The starting design is an antibody Fv, a heavy and a light variable domain, set against a DUF1566 domain-containing protein from Dulem virus 29.

Target sequence: MKLTWIENKGVLIEIDGEIPHKFIVFKRDIEEKKDWWDGKKACEDIFCRMTTSQELSIIYENKEEINKLMTENGGEPLKEDFYWSSSEYSYNSAWSQSFSNGSIYRSYGKSDGNYVRPVLAF

Starting design: VH: EVQLVESGGGLVQPGGSLRLSCAASGFTLSSKEMHWVRQAPGKGLEWVAYIYVEILLKSYADSVKGRFTISADTSKNTAYLQMNSLRAEDTAVYYCARDPDEPSPEFILAYWGQGTLVTVSS VL: DIQMTQSPSSLSASVGDRVTITCRASQSINDALAWYQQKPGKAPKLLIYSASTLESGVPSRFSGSRSGTDFTLTISSLQPEDFATYYCQQALLLPLTFGQGTKVEIK

Folding the sequences together gives this model.
């Protein structure tokens, strides 16, 4: 796994494997906690998307290096709070993850507020 | 009838590897959540790993993270636990378990296999 | 992680006794608590989920309740087949955590 700062965008994550995967963790959160629909739309308005739950877990496992790169390059570190993923569990609930301790949760209703960190995919 | 049958346990030296299998019948894995839970001799239950096959979401207990890998092969209707760098404290009966028939926001272990014994000893 | 503190670790009781086992969560988990019964050499069996809902086929002498972060499993009249070890499990989030277990023994 390789982490690189991309000027004006954020932290590029490159994952080697049988099917290589890469995405850019955007340099800042969407302002304020958003419900799931508003968070999703806010990402799309800036030509990004929400992370999948798998991507969110990858970001969490690497949060120390990602936050170091963010701080060093004028980005916003990930907060010690819950973040939304685009992964749905039901029509009115979606997966989220705590960035304080890594806990994974699926019973938040989409109308609840969580933070959103956009990603750019290739 | 829902049935879960674990296999692949045995005696292994510290630092060794084993792959456990959880053969499922009476349902298809593709839409289900599978867990591994272990119980050391004379001790309580300890959650080990989780997979939600539909979205390829995986989660691990801190005690096994980086050493164990959960997976599923839907063509064989079987979940697996690859255990590497085994330690004496990994000695336990390993159970696989499945979520309820109906979707639930809670992580409930509704069906259990009968377990397979892993002994890690010099 | 959410710690589950279960008590007592063991108890001795006679057939017909009312038995109460408690479990405390280290933080709010709403009603997301399950109870399991395990007999020696057997896999655990789900008894109660969502704090108070009995799993299908579980006898009505079993009940569960919640007060804040304190949860109780009650067996109203202990039967010979109820001598087992009982575990609570928080079911709100991953990683899942279990209580330490309560062994119910014949007096």
């Amino acid at each position: 796994m390789k982490l690189t700062w991309i000027e004006n965008k954020g932290v590029l994550i490159e994952i080697d494997g049988e099917i290589p995967h890469k995405f850019i963790v955007f340099k800042r959160d969407i302002e304020e906690k958003k419900d799931w629909w508003d968070g999703k739309k806010a990402c799309e308005d800036i030509f990004c998307r929400m992370t999948t739950s798998q991507e969110l877990s990858i970001i969490y496992e690497n949060k120390e290096e990602i936050n170091k790169l963010m701080t060093e390059n004028g980005g916003e570190p990930l907060k010690e709070d819950f973040y939304w993923s685009s992964s749905e569990y039901s029509y009115n609930s979606a997966w989220s993850q705590s960035f304080s301790n890594g806990s994974i949760y699926r019973s938040y209703g989409k109308s609840d507020g969580n933070y959103v960190r956009p990603v750019l995919a290739f | 009838e829902v049935q879960l049958v674990e296999s692949g346990g045995g005696l292994v030296q510290p630092g060794g590897s084993l792959r456990l299998s959880c053969a499922a019948s009476g349902f298809t894995l593709s839409s289900k959540e599978m867990h591994w839970v272990r119980q050391a001799p004379g001790k309580g239950l300890e959650w080990v790993a989780y997979i939600y096959v539909e979205i390829l979401l995986k989660s691990y207990a801190d005690s096994v993270k980086g050493r164990f890998t959960i997976s599923a092969d839907t063509s064989k209707n079987t979940a697996y636990l690859q255990m590497n760098s085994l330690r004496a404290e990994d000695t336990a009966v390993y159970y696989c378990a499945r979520d309820p028939d109906e979707p639930s926001p809670e992580f409930i272990l509704a069906y259990w296999g009968q377990g397979t014994l892993v002994t890690v000893s010099s | 992680d959410i710690q589950m503190t279960q008590s007592p670790s063991s108890l001795s009781a006679s057939v017909g006794d009312r038995v109460t086992i408690t479990c405390r969560a280290s933080q709010s988990i709403n009603d997301a608590l399950a109870w399991y019964q395990q007999k020696p050499g057997k896999a655990p069996k789900l008894l109660i989920y969502s704090a108070s809902t009995l799993e299908s086929g579980v006898p009505s002498r079993f009940s569960g309740s919640r007060s804040g972060t304190d949860f109780t499993l009650t067996i109203s009249s202990l039967q010979p087949e109820d001598f087992a070890t009982y575990y609570c499990q928080q079911a709100l989030l991953l990683p899942l955590t279990f209580g330490q277990g309560t062994k119910v023994e014949i007096k």

All structures and outcomes here are computed predictions and may not reflect real binding. Numbering runs sequentially along each chain, and binder residues are marked heavy or light.

Heavy Y50, Y52, I55 and L57 in CDR-H2 gather around target W95, with heavy L57 also reaching target S53 and I104. Heavy E33 in CDR-H1 forms a salt bridge with target R106. CDR-H3 makes backbone hydrogen bonds to target Y89 and R106, and its heavy F107 rests against target W95 and R106. In CDR-L3, light L92, L93 and L94 line the target strand from S103 to Y105. This is our initial working design.

If heavy E33->G, Y50->W and S104->A go ahead, the working design is predicted to remain the better binder. Glycine gives up the salt bridge to target R106, although heavy D99 forms one instead. The tryptophan still lies against target W95, while the alanine keeps the backbone hydrogen bond to target Y89 but loses that to R106. Poorer engagement of the arginine may be the cost.

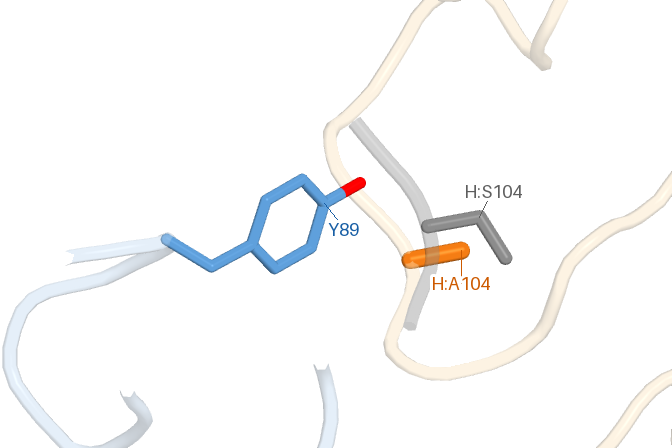
Heavy S104->A beside target Y89, with the old side chain gray, the new one orange and the target blue. The close-ups each come from a single predicted structure, whose polar contacts are dashed; only those that persist from model to model count as bonds in the text.

With heavy Y50->K, heavy S104->T and light L94->I introduced, predicted affinity falls. No reliable pose emerges, so we can only reason from the old contacts. Lysine replaces a ring against target W95 with a flexible, charged chain, and isoleucine adds a branch next to the backbone where light L94 hydrogen-bonds to target I104. Either could hurt.

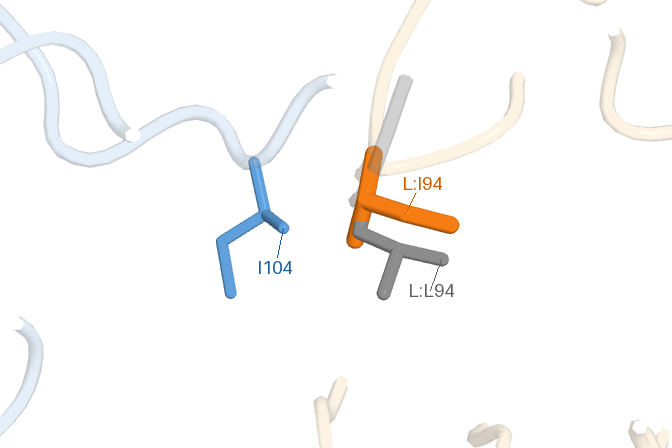
Light L94->I beside target I104.

In silico, heavy F107->Y, light L92->I and light P95->Q should lower affinity. The first two look conservative, but they alter side chains touching target W95, R106 and Y105. The proline only grazes target S103, yet may hold CDR-L3 in shape. With the pose uncertain, the cause stays open.

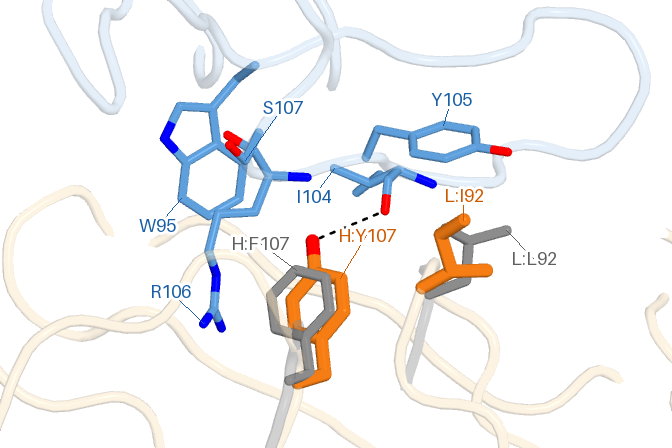
Heavy F107->Y and light L92->I with target W95, Y105 and R106.

The grip of the design with heavy Y52->L, P103->Y and E106->Q is predicted to be far looser. It removes a ring from beside target W95, frees the CDR-H3 backbone near target Y89, and neutralizes a residue with a backbone hydrogen bond to target R106. It cannot be placed reliably enough to show which matters.

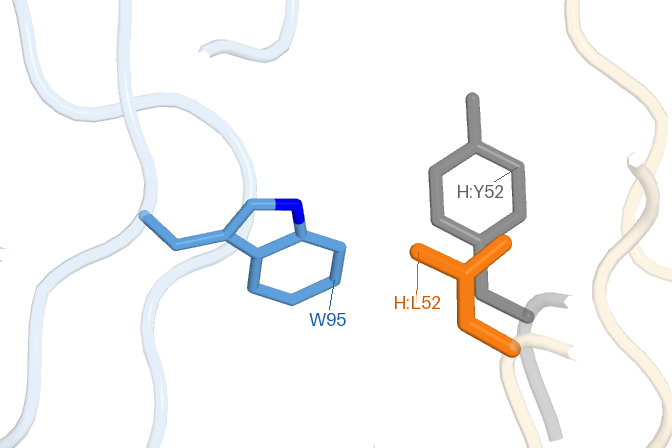
Heavy Y52->L beside target W95.

Following heavy I55->V and S59->R, the binder is expected to bind much less tightly, and its pose is again unresolved. Valine shortens a side chain that lies against target W95. Arginine brings bulk and charge where serine just brushes target I104, so lost packing and crowding are both plausible.

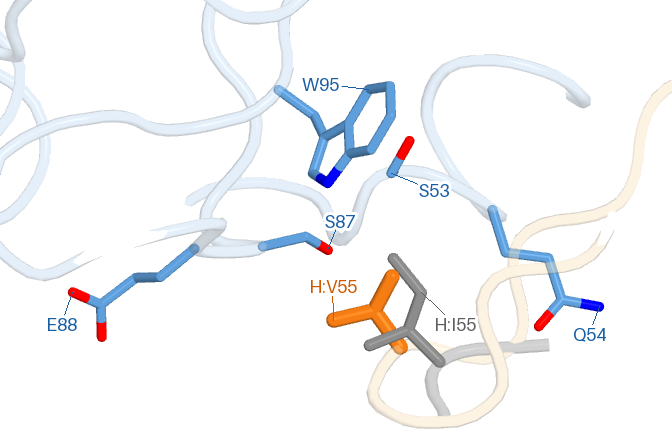
Heavy I55->V among target S53, Q54 and W95.

If heavy L56->S, heavy F107->Q, light L94->F and light P95->Q go ahead, the working design is predicted to stay far ahead. Glutamine puts a polar group where a ring meets target W95 and R106, while phenylalanine enlarges the side chain against target I104. Both could disturb the fit, though there is no dependable pose to check.

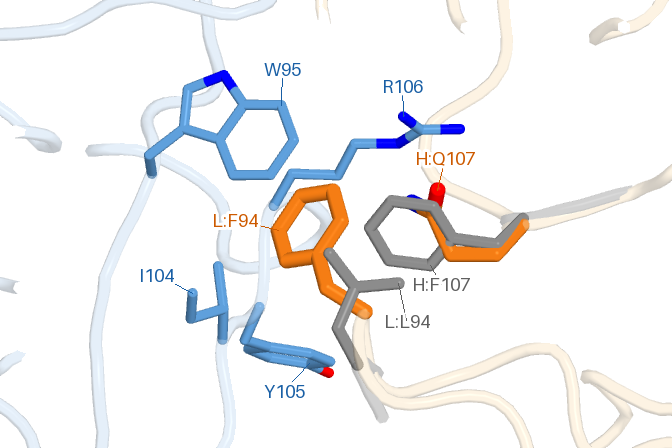
Light L94->F and heavy F107->Q, laid onto the earlier design's pose, with target W95, I104 and R106.

With heavy L57->F, S104->F and F107->W introduced alongside light L92->W, predicted affinity drops sharply. Each change enlarges a residue already in contact, including heavy L57 among target S53, W95 and I104. No convincing pose is found, perhaps because the site cannot hold so much added bulk.

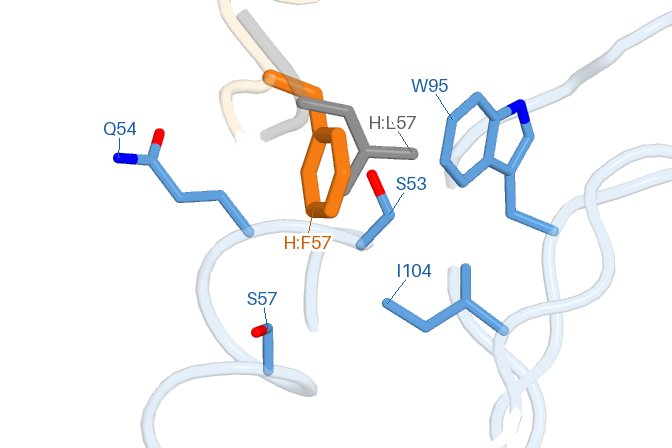
Heavy L57->F among target S53, W95 and I104.

In silico, heavy L57->V, heavy P103->I and light L93->F should raise affinity. Isoleucine settles against target Y89, which proline hardly reached, and phenylalanine adds target F82 to its contacts with S103 and Y105. Valine keeps target W95 but lets go of S53 and I104. Heavy D99 gains a salt bridge to target R106, while heavy P105 trades target R106 and S107 for Y105. The new hydrophobic and ionic contacts may outweigh the losses, and this becomes the working design.

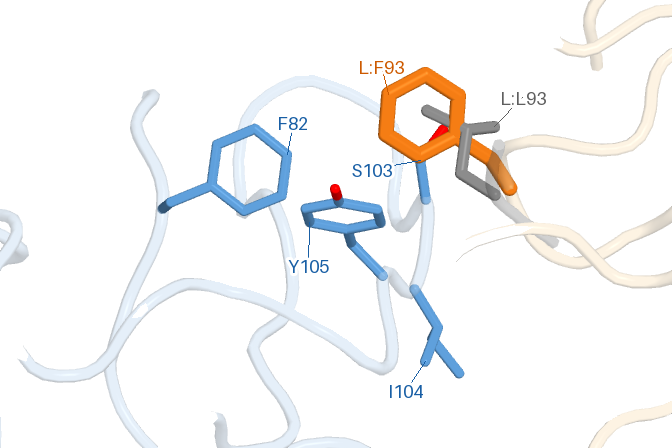
Light L93->F with target F82, S103 and Y105.

The grip of the design with heavy Y52->R and light L92->R is predicted to be looser. The arginines still lie against target W95 and Y105, respectively, but CDR-H3 rearranges: heavy D101 and P105 take over target Y89 from heavy I103. Added positive charge may be unwelcome at a site that presents target R106.

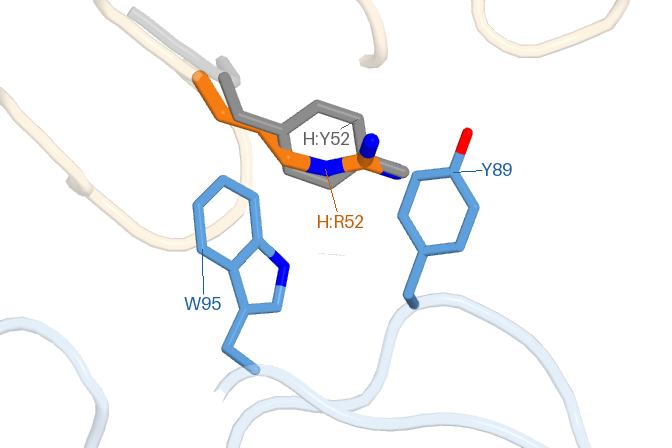
Heavy Y52->R with target Y89 and W95.

Following heavy F107->I and light L94->F, the binder is expected to bind far less tightly, with no trustworthy pose. One change takes the ring away from target W95 and R106, and the other adds a ring at target I104. Both remain hydrophobic, which suggests that shape matters here too.

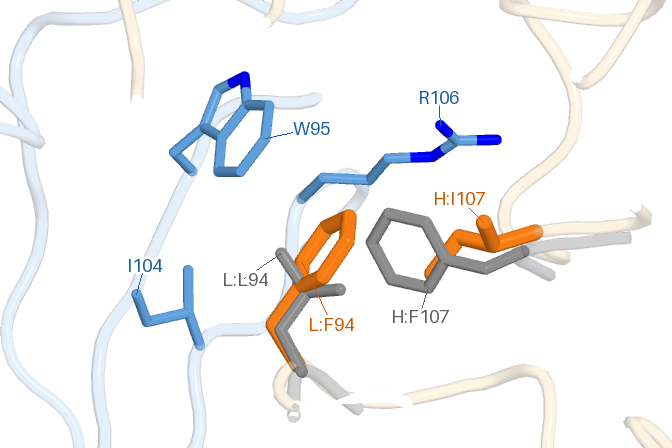
Light L94->F and heavy F107->I with target W95, I104 and R106.

If heavy V57->L, D99->E and S104->T go ahead with light F93->A, the working design is predicted to be outperformed. The restored leucine regains target S53 and I104, glutamate keeps the salt bridge to target R106, and threonine keeps the backbone hydrogen bonds. Alanine touches only target Y105, so the broad contact of light F93 seems dispensable. Heavy P105 returns to target R106 and S107, heavy L56 settles against target Q54, and heavy Y52 eases away from target W95. The changes share the credit and all enter the working design.

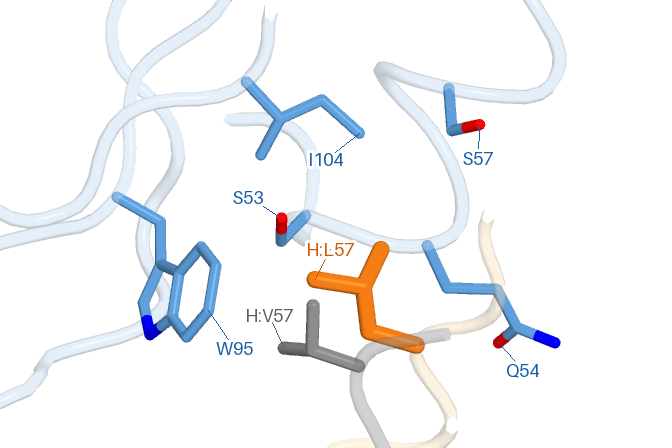
Heavy V57->L among target S53, W95 and I104.

With heavy Y52->Q and L56->R introduced, predicted affinity holds about steady. The tyrosine is by now only skimming target W95, so glutamine loses little by leaving it. Arginine makes less contact with target Q54 than leucine does, while heavy P105 leans into target R106. These positions seem to have some latitude, but the working design stays as it is.

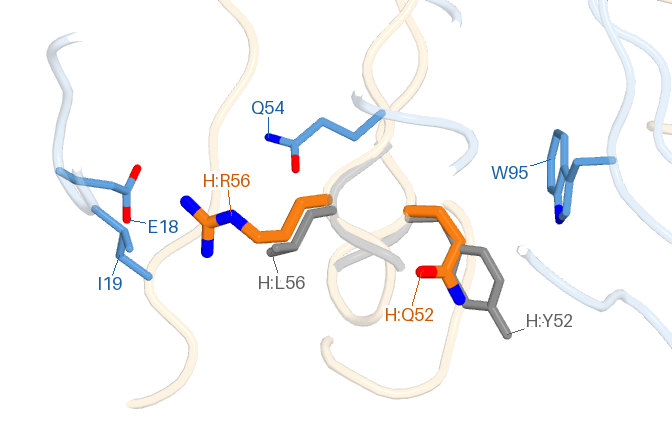
Heavy L56->R and Y52->Q with target Q54 and W95.

In silico, heavy L56->V, I103->D and T104->Y with light L94->I should lower affinity. The valine, tyrosine and isoleucine preserve their predecessors' contacts. Aspartate, however, scarcely reaches target Y89, and heavy Y50 loses target W95. A short, charged side chain is probably a poor substitute for isoleucine against an aromatic ring.

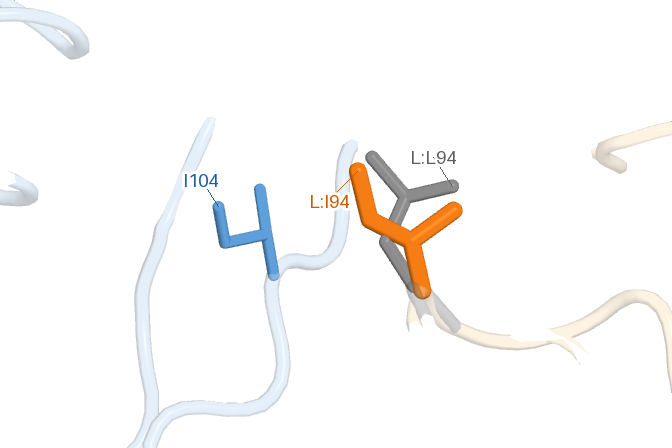
Light L94->I beside target I104.

The grip of the design with heavy L56->F, light L92->A and light L94->F is predicted to be much looser. Heavy F56 largely leaves target Q54, and light A92 is left with only glancing contact at target Y105. Light F94 keeps its hold on target I104 and also reaches W95, and light Q27 gains a hydrogen bond to target Y105. Those additions evidently do not make up the difference.

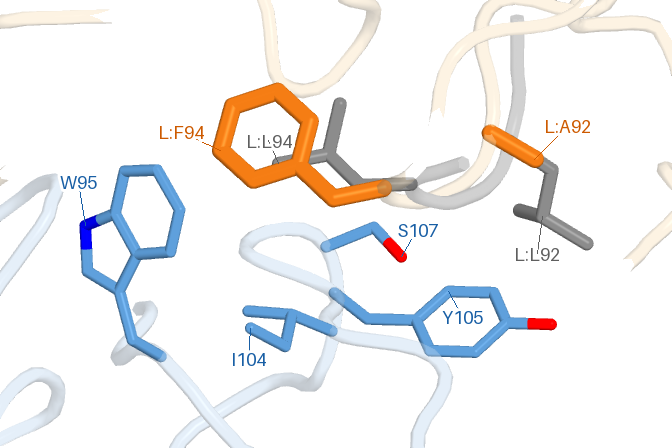
Light L94->F and L92->A with target W95, I104 and Y105.

Following heavy I108->L and light A91->G, the binder is expected to bind more tightly. Neither old residue has a lasting target contact, and of the new ones only the leucine grazes target R106. Heavy E33 and Y52 now press against target W95, while heavy P105 leaves target S107. The benefit is probably indirect, through how the loops settle, and both changes join the working design.

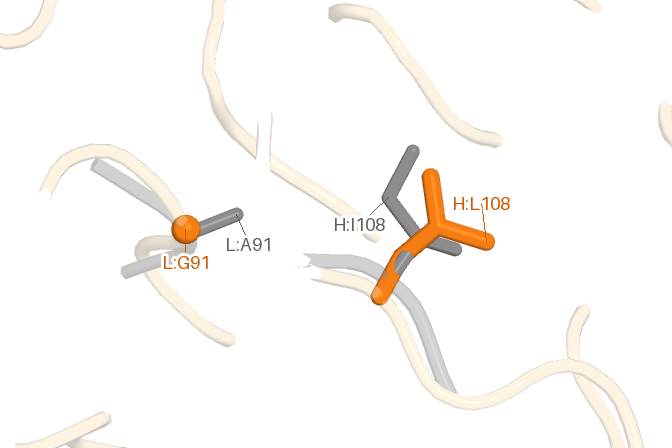
Heavy I108->L and light A91->G, with no target residue close enough to be drawn.

If heavy E33->Y, light L92->Y and light L94->I go ahead, the working design is predicted to remain much the better binder. Heavy Y33 touches target Y89 and W95 but cannot form the salt bridge to R106. The light chain contacts persist, whereas heavy Y52 and I55 lose target W95 and heavy L56 loses target Q54. The larger ring may be displacing CDR-H2.

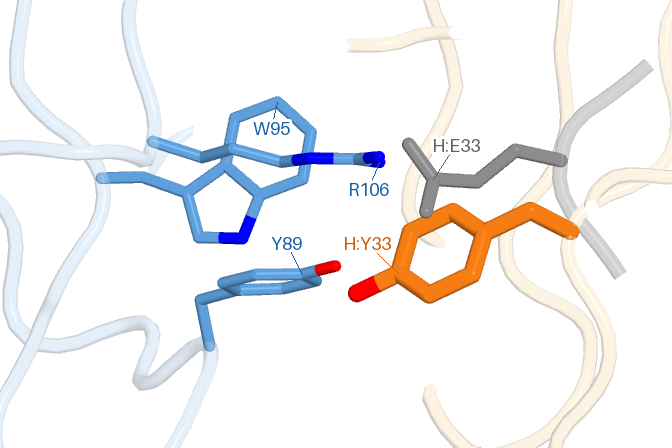
Heavy E33->Y with target Y89, W95 and R106.

The best design overall carries heavy D99->E, P103->I, S104->T and I108->L, with light A91->G and L93->A. It is predicted to bind far better than the start, with a confidently modelled interface.

Final design: VH: EVQLVESGGGLVQPGGSLRLSCAASGFTLSSKEMHWVRQAPGKGLEWVAYIYVEILLKSYADSVKGRFTISADTSKNTAYLQMNSLRAEDTAVYYCAREPDEITPEFLLAYWGQGTLVTVSS VL: DIQMTQSPSSLSASVGDRVTITCRASQSINDALAWYQQKPGKAPKLLIYSASTLESGVPSRFSGSRSGTDFTLTISSLQPEDFATYYCQQGLALPLTFGQGTKVEIK

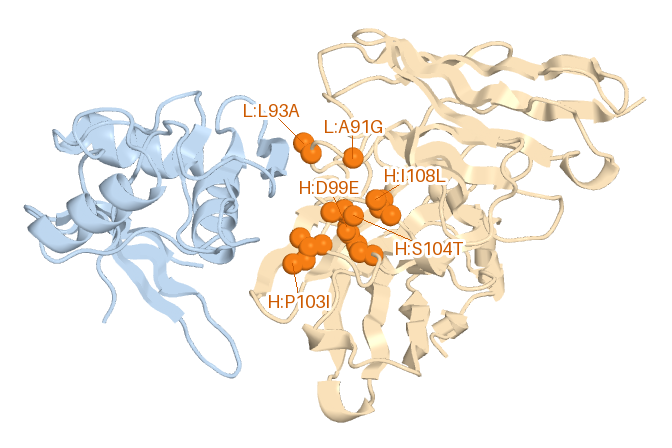
The whole final complex, with the target pale blue, the binder pale orange and side chains that differ from the start as orange spheres.

The predictions favor a binder built around target W95 and R106. The tryptophan suits aromatic and aliphatic neighbors at heavy Y50, I55, L57 and F107, with more freedom at heavy Y52. The arginine suits acids at heavy E33 and E99, plus backbone hydrogen bonds from heavy T104, P105 and E106. Target Y89 appears to prefer a hydrophobic partner such as heavy I103, and at the edge heavy K65 pairs with target E61. Along the strand bearing target I104 and Y105, the predictions favor leucines at light L92 and L94, the latter bonded backbone to backbone, while alanine suffices at light position 93.

They argue against removing the acid at heavy E33, piling large rings into the site, or replacing heavy F107, light L92 or light L94, since every design that does so ranks lower. Because changes always come in groups, these preferences are inferences, best supported where the same pattern recurs.